# Mutating a minibinder against a Clostridium DUF5643 protein

The target was a DUF5643 domain-containing protein from Clostridium.

Target sequence: MLKIDTKEIKLNNSFTLENGEKIILEKYTSNALGQNIFCRVENYNKNESYDIALRGTDDLGNKVGFFMKRSSKDSMVLRYSNIDRNLDENAKELILTPYAVKFPEQGGKLSNDFEQVGEEFKISLE

Starting minibinder: MSIAEKIKKEAEKALEKGESLKSVYKKYKNSDDVLERQLAKMVLKVKSKKSLEKIVKAFSKRHEN

Predicted structure:
């Protein structure tokens, strides 16, 4: 059985969306396949859905972002995404702020009108 | 298989048969995954592979990059 070395960091941050859903960040993982933040969802609201991003920088000043990859009634996964570069291997801290935007009721284009929905927080990577 | 690849393949099959994407939408509209619901809604009125590709690329850039 092949295993990939995975670094796991326990998280204890949360924020609440305008639809009443509470997003509780539980774990950051890093391995050869990428970086993810695993979340628990409380007060799931199927009728009013939000797109979520965690945006900020590492301690070296590089831009970082985590974007929704999967969701369910009780969980969500946010994945590191940056077209230009991988997360810097020398980064020791992530400084992130939660943002959200309501998914459009009508189909078509994704909205970019993200608004801050939580306080800035830090993830120590060491 | 990513959400984008899965829905794109099903949508392409329907478009190749000259069908609307109502069947794809019905399949995903009640999914517990908000991204499946949203992408199915975004593609619902698409009538060409070109338009489908644009929507799927934008979705993938944000959520599956």
């Amino acid at each position: 059985m092949l295993k990939i070395d995975t670094k796991e960091i326990k998280l204890n941050n949360s924020f609440t969306l305008e639809n009443g859903e509470k997003i509780i960040l539980e774990k950051y993982t890093s391995n050869a396949l990428g970086q993810n933040i695993f979340c628990r969802v409380e007060n799931y609201n199927k009728n009013e859905s939000y797109d979520i991003a965690l945006r900020g920088t590492d301690d070296l000043g590089n831009k970082v972002g985590f974007f929704m990859k999967r969701s369910s009634k009780d969980s969500m996964v946010l994945r590191y995404s940056n077209i230009d570069r991988n997360l810097d291997e020398n980064a020791k801290e992530l400084i992130l702020t939660p943002y959200a935007v309501k998914f459009p009721e009508q189909g078509g284009k994704l909205s970019n009108d993200f608004e801050q929905v939580g306080e800035e927080f830090k993830i120590s990577l060491e | 298989m990513s959400i984008a690849e899965k829905i794109k393949k099903e949508a392409e099959k329907a478009l190749e048969k000259g069908e609307s994407l109502k069947s794809v939408y019905k399949k995903y509209k009640n999914s517990d995954d908000v991204l499946e619901r949203q992408l199915a809604k975004m593609v619902l009125k698409v009538k060409s592979k070109k338009s489908l590709e644009k929507i799927v690329k934008a979705f993938s850039k944000r959520h599956e990059n």

All structures and binding effects described here were computed, not measured.

The first trial made the mutation Ala58→Gln in the binder's fourth helix, where alanine only grazed the target's Leu110. Predicted binding was essentially unchanged, and the starting sequence remained the working design. Glutamine lay against target Lys109 and Leu110 and hydrogen-bonded to the Leu110 backbone, but contacts with target Ser49 and Pro104 were lost elsewhere, perhaps cancelling the gain.

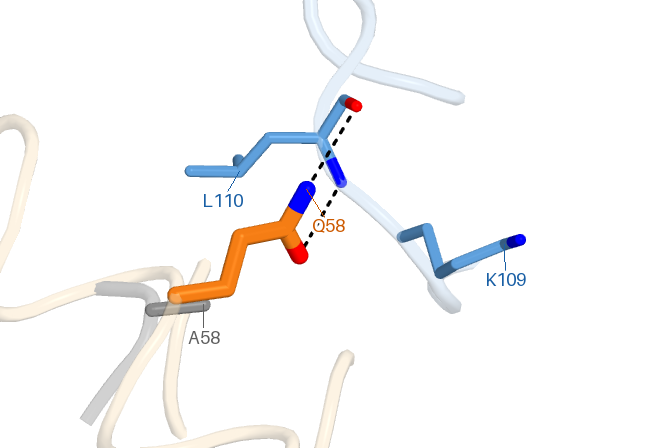
Ala58→Gln beside target Lys109 and Leu110, with the old side chain in gray, the new one in orange and target residues in blue. Each close-up shows one of several predicted models, with close polar atoms joined by dashes; some don't hold up in repeat predictions, and the text doesn't count them.

The second trial combined Asp33→Asn, Phe59→Met and Lys61→Tyr. Asp33, in the loop before the binder's third helix, touched target Arg70 and hydrogen-bonded to Ser71. In the fourth helix, Phe59 brushed target Leu110 and Lys61 rested on target Ile83. Computed binding went down sharply, and the set was dropped. The variant could not be placed reliably on the target. Losing a negative charge near Arg70 may have hurt, but the three effects could not be separated.

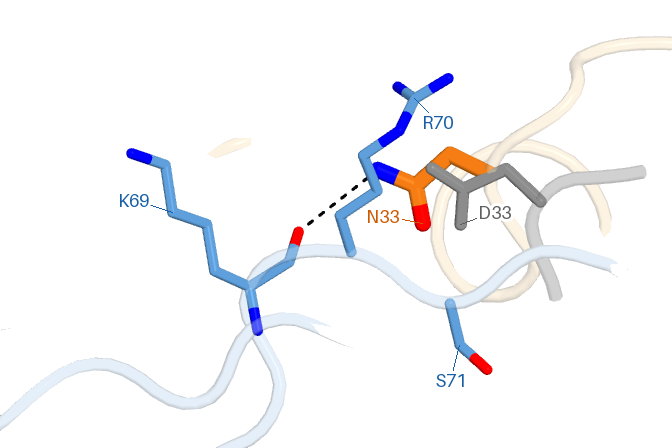
Asp33→Asn with target Lys69, Arg70 and Ser71.

Next came Leu35→Lys, in the third helix, where leucine sat against Met68 and Lys69 on a target strand. Predicted binding was far weaker, so leucine stayed. No dependable model of the complex emerged, though a positive charge would plausibly be unwelcome beside a greasy methionine and another lysine.

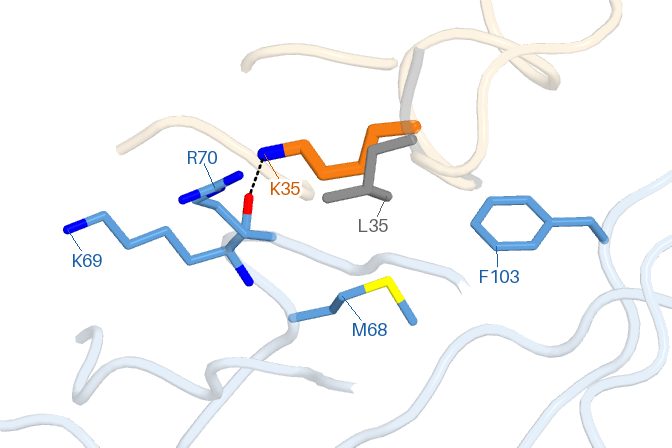
Leu35→Lys with target Met68, Lys69, Arg70 and Phe103.

The fourth trial, Lys61→Arg, changed the residue resting on target Ile83. Predicted affinity held about level, and lysine was retained. Arginine found no lasting partner on the target, which suggested that the Ile83 contact contributed little.

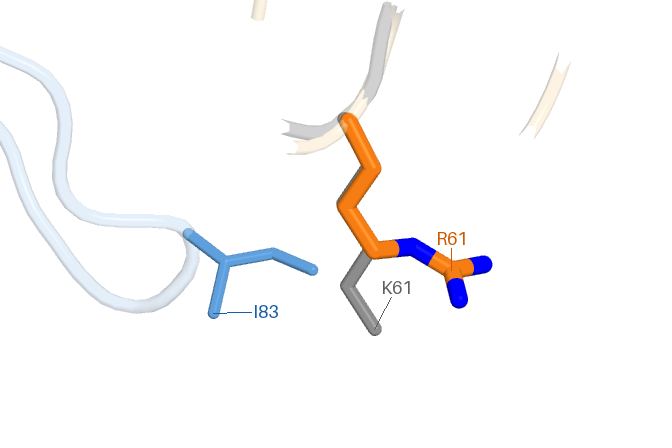
Lys61→Arg with target Ile83.

The fifth trial introduced Val34→Tyr, Gln38→Tyr and Arg62→Asn. In the third helix, Val34 touched target Ser49, Met68 and Phe103 while its backbone hydrogen-bonded to Ser71, and binder Gln38 also leaned on Phe103. Arg62, in the fourth helix, formed a salt bridge with target Asp51, lay against Leu110 and Phe114, and hydrogen-bonded to Asn112 and the Ser111 backbone. The variant came out far behind in the prediction and was set aside. Its position on the target was uncertain. Two bulky rings may have crowded the interface, and short, neutral asparagine could not have supplied the salt bridge.

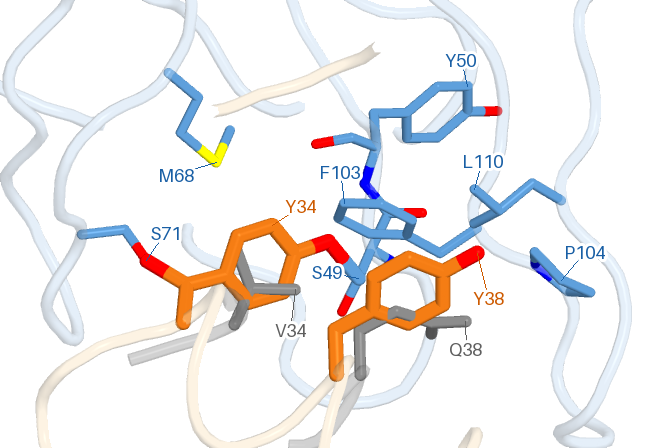
Val34→Tyr and Gln38→Tyr with target Ser49, Met68, Ser71, Phe103 and their neighbours.

In the sixth trial, Leu35→Asn, Gln38→Val and Phe59→Leu altered the residues that respectively met target Met68 and Lys69, leaned on Phe103 and skimmed Leu110. Predicted affinity decreased greatly, leaving the working design as it was. There was no trustworthy complex to inspect. A polar asparagine may have suited Met68 poorly, but no single mutation could be blamed.

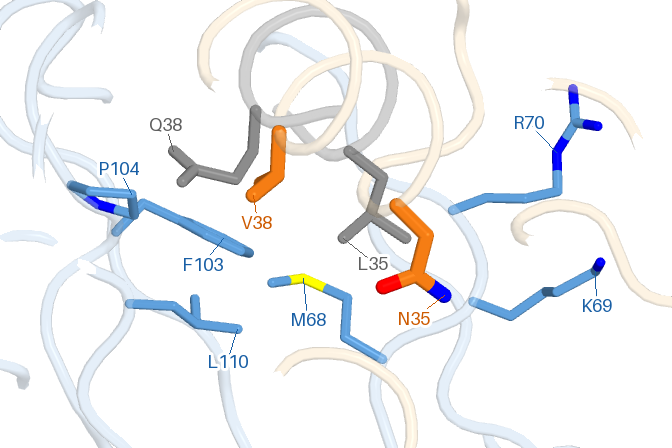
Leu35→Asn and Gln38→Val with target Met68, Lys69, Phe103 and nearby residues.

The seventh trial tested Leu35→Phe alone, again at the contact with target Met68 and Lys69. It was expected to reduce affinity severely and was not kept. The prediction settled on no clear binding arrangement. Since phenylalanine is also hydrophobic, the site probably depended on leucine's size and shape as well as its greasiness.

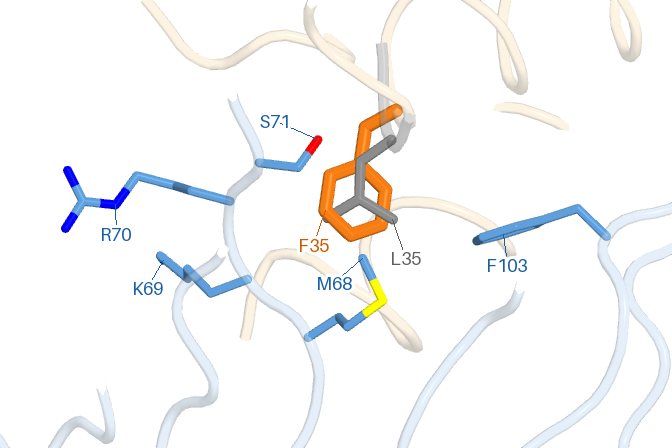
Leu35→Phe with target Met68, Lys69, Arg70, Ser71 and Phe103.

The eighth trial, Asp33→Glu, lengthened the loop residue that touched target Arg70 and hydrogen-bonded to both the side chain and backbone of Ser71. Predicted binding was far stronger, and this became the working design. Glutamate kept the Arg70 contact and the bond to the Ser71 backbone but released the serine's side chain. Binder Val34 left target Ser49 and Met68 to settle against Ser71 with a backbone-to-backbone hydrogen bond. Binder Leu35 reached target Phe103, while binder Asp32 eased away from target Lys73. The extra carbon may have let this segment sit better along the target strand while keeping a negative charge near Arg70.

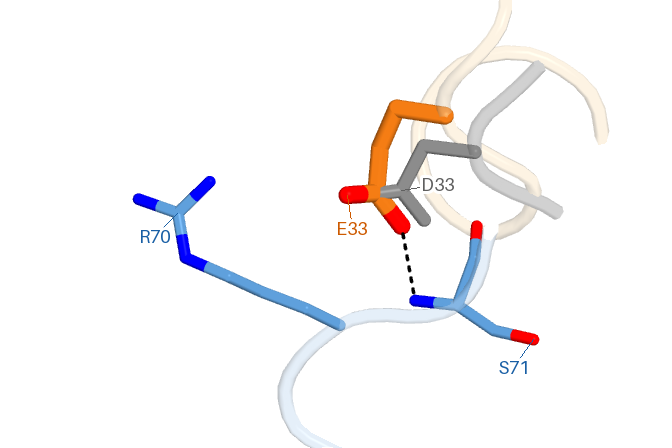
Asp33→Glu with target Arg70 and Ser71.

The ninth trial brought together Asp32→His, Val34→Tyr and Arg62→Ile. The loop residue Asp32 only skimmed target Ser71, Ser72 and Lys73, Val34 paired with target Ser71, and Arg62 linked target Asp51 to the loop from Leu110 to Phe114. Computed binding went down steeply, and none was adopted. With the complex unresolved, the lost salt bridge and an oversized residue at binder position 34 were both plausible causes.

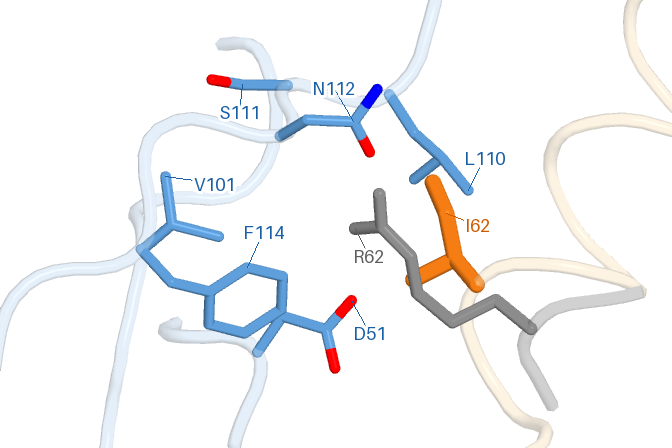
Arg62→Ile, overlaid on the earlier design's pose, with target Asp51, Leu110, Ser111, Asn112 and Phe114.

The tenth trial paired Gln38→Val with Ser60→Ala. Gln38 by then hydrogen-bonded to target Ser49 as well as touching Phe103, whereas Ser60, in the fourth helix, had no consistent target contact. Predicted affinity increased, and both mutations entered the working design. Valine stayed against Phe103, and alanine remained off the interface. Binder Tyr25 gained a hydrogen bond to target Gln106, binder Lys41 shifted from target Glu105 to Gln106 and Gly107, and binder Met42 let go of target Gly108. A compact hydrophobic residue may have suited the Phe103 ring, or alanine may have steadied its helix.

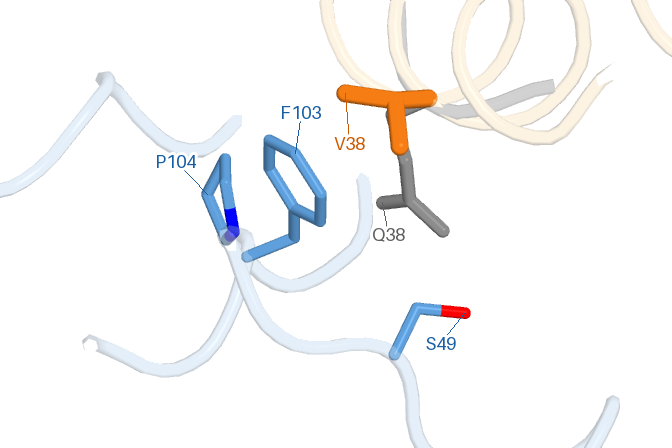
Gln38→Val with target Ser49, Phe103 and Pro104.

Arg37→His, Met42→Asp and Arg62→Phe made up the eleventh trial. In the third helix, Arg37 hydrogen-bonded to target Tyr44 and touched Lys46, while Met42 lay against target Pro104 and Leu110. Arg62 still held target Asp51 and the nearby loop. Predicted binding was much weaker, and the mutations were discarded. No convincing bound arrangement was found. Placing a charge against hydrophobic Leu110 could have been costly, as could removing either arginine's polar bonds.

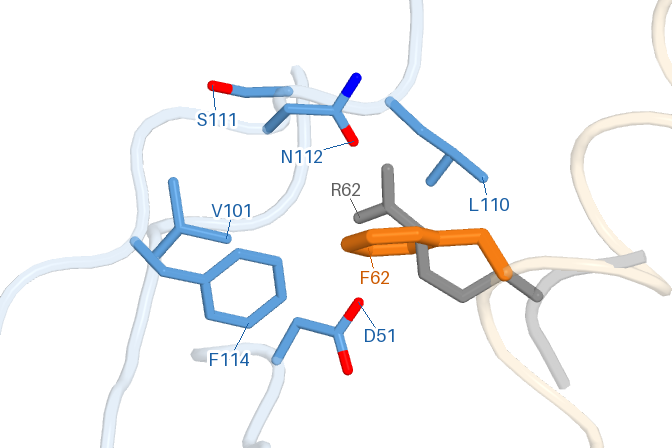
Arg62→Phe, overlaid on the earlier design's pose, with target Asp51, Leu110, Ser111, Asn112 and Phe114.

The twelfth trial made Tyr25→Gln and Arg62→Leu. Tyr25 reached from the second helix to hydrogen-bond with target Gln106, and Arg62 engaged target Asp51, Leu110, Ser111 and Asn112. The pair came out far behind the working design in the prediction and went no further. Gln25 had no stable target contact, and binder Lys45 lost touch with target Gly107. Leu62 nestled against target Phe67 and Leu110 but made none of arginine's polar bonds. Hydrophobic contact apparently could not make up for the combined losses.

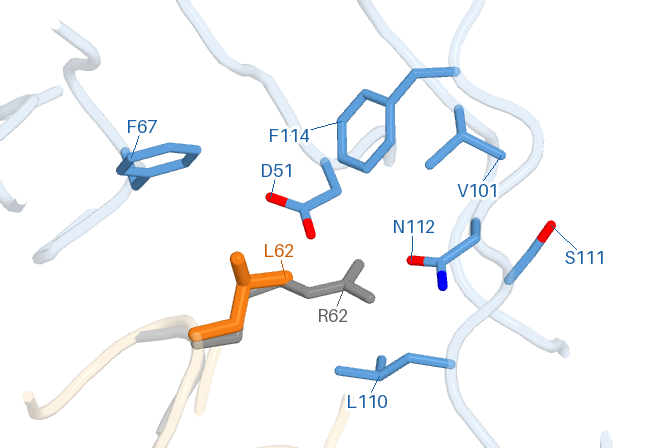
Arg62→Leu with target Asp51, Phe67, Leu110, Asn112 and their neighbours.

In the thirteenth trial, Lys54→Asp reversed the charge of a fourth-helix residue that had no regular contact with the target. Computed binding hardly moved, and the working design stood. Aspartate likewise stayed clear of the target, probably explaining the indifference.

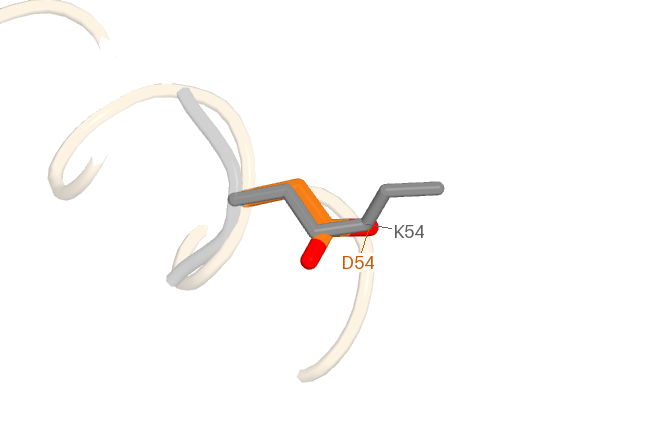
Lys54→Asp, with no target residue near enough to draw.

The fourteenth trial combined Glu33→Gln, Arg37→Leu and Asn65→Lys. Glu33 met target Arg70 and the Ser71 backbone, Arg37 met target Tyr44 and Lys46, and the binder's terminal Asn65 lightly brushed target Arg79, Ser81 and Ile83. Predicted affinity decreased sharply, so the set was rejected. The binder's placement was too uncertain to read contacts from. Possible reasons included neutralizing the acid near Arg70, losing the Tyr44 hydrogen bond and adding a positive charge near Arg79.

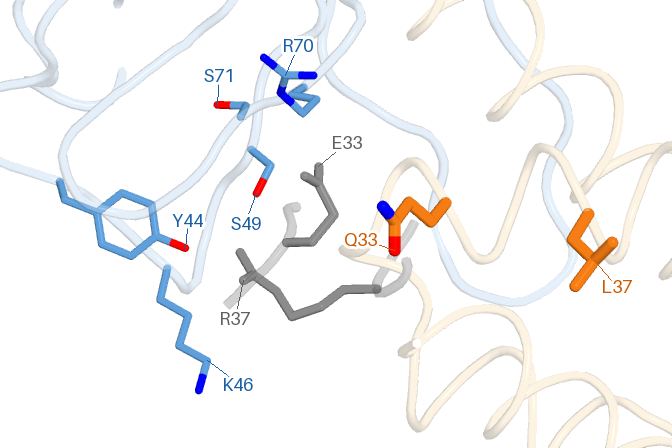
Arg37→Leu and Glu33→Gln, overlaid on the earlier design's pose, with target Tyr44, Lys46, Ser49, Arg70 and Ser71.

The fifteenth trial, Glu33→Asp with Val38→Gln, restored two starting residues. Glu33 had been contacting target Arg70 and Ser71, and Val38 target Phe103. The change was expected to reduce affinity greatly, and glutamate and valine stayed. Aspartate regained its bond to the Ser71 side chain, and glutamine bonded to the backbone of target Pro104. However, binder Val34 lost its backbone pairing with Ser71, and binder Tyr25 lost target Gln106. This supported the idea that how the binder sat along the strand mattered more than extra side-chain hydrogen bonds.

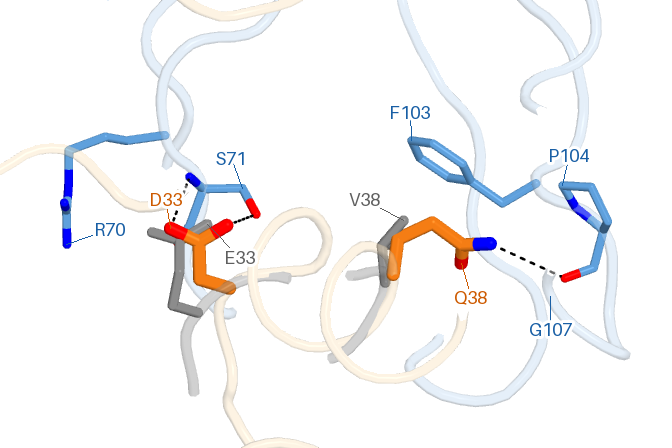
Glu33→Asp and Val38→Gln with target Arg70, Ser71, Phe103, Pro104 and Gly107.

The sixteenth trial made Val34→Ile, Lys54→Asp and Ala58→Gln. Val34 paired with target Ser71 and touched Phe103, Lys54 had no steady partner, and Ala58 grazed target Leu110. Computed binding went up, and all three were carried forward. Isoleucine kept the backbone pairing and lay against target Tyr44, Ser71 and Ser72. Asp54 just reached target Lys109, while Gln58 rested on target Lys109 and Leu110 and bonded to the latter's backbone. Binder Lys41 and Met42 returned to target Glu105 and Gly108, respectively, as the bonds to Gln106 and Gly107 lapsed. Because the other two mutations had each made little difference alone, isoleucine's extra reach was a tempting explanation, but it was never tested separately and the three may have cooperated.

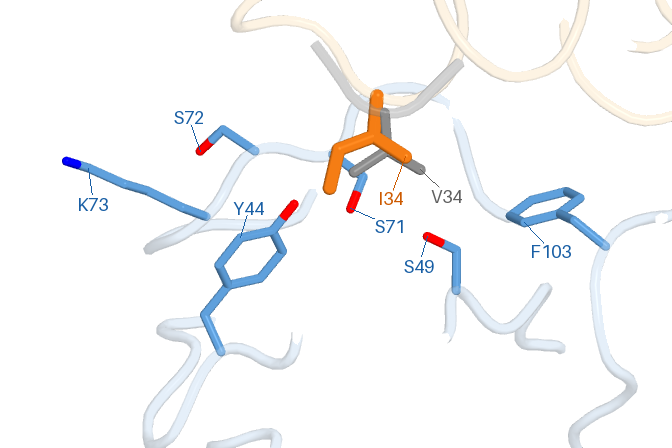
Val34→Ile with target Tyr44, Ser49, Ser71, Ser72, Lys73 and Phe103.

That variant was the best overall, with a confidently modelled interface and far stronger predicted binding than the start. It carried Asp33→Glu, Val34→Ile, Gln38→Val, Lys54→Asp, Ala58→Gln and Ser60→Ala.

Final minibinder: MSIAEKIKKEAEKALEKGESLKSVYKKYKNSDEILERVLAKMVLKVKSKKSLEDIVKQFAKRHEN

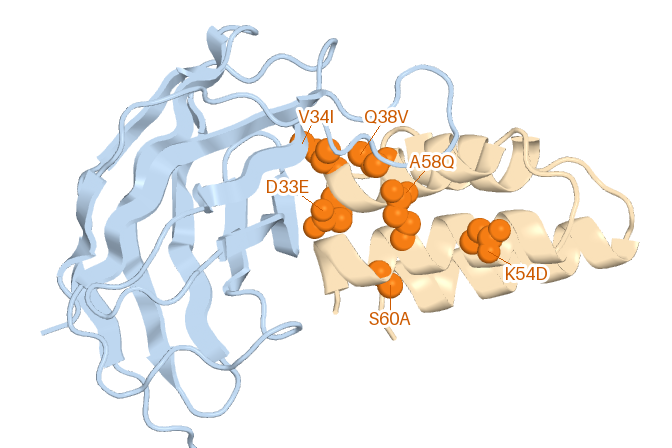
The whole final complex, with the target in pale blue, the binder in pale orange and side chains that differ from the start as orange spheres.

Along the target strand from Met68 to Ser72, the predictions favored glutamate over aspartate at binder position 33, a branched hydrophobic residue such as isoleucine at 34 with its backbone paired to target Ser71, and leucine at 35. Nearby, the best design had valine at 38 against target Phe103 and arginine at 37 bonded to target Tyr44. Binder Lys41, Met42 and Gln58 held the target loop from Glu105 to Leu110, while binder Arg62 and His63 converged on target Asp51.

The clearest things to avoid in the predictions were lysine or phenylalanine at binder position 35. Tyrosine at 34, a neutral amide at 33 and every tested replacement of Arg37 or Arg62 also accompanied large predicted losses, though always alongside other mutations. Positions 54 and 61 tolerated the single changes tried there.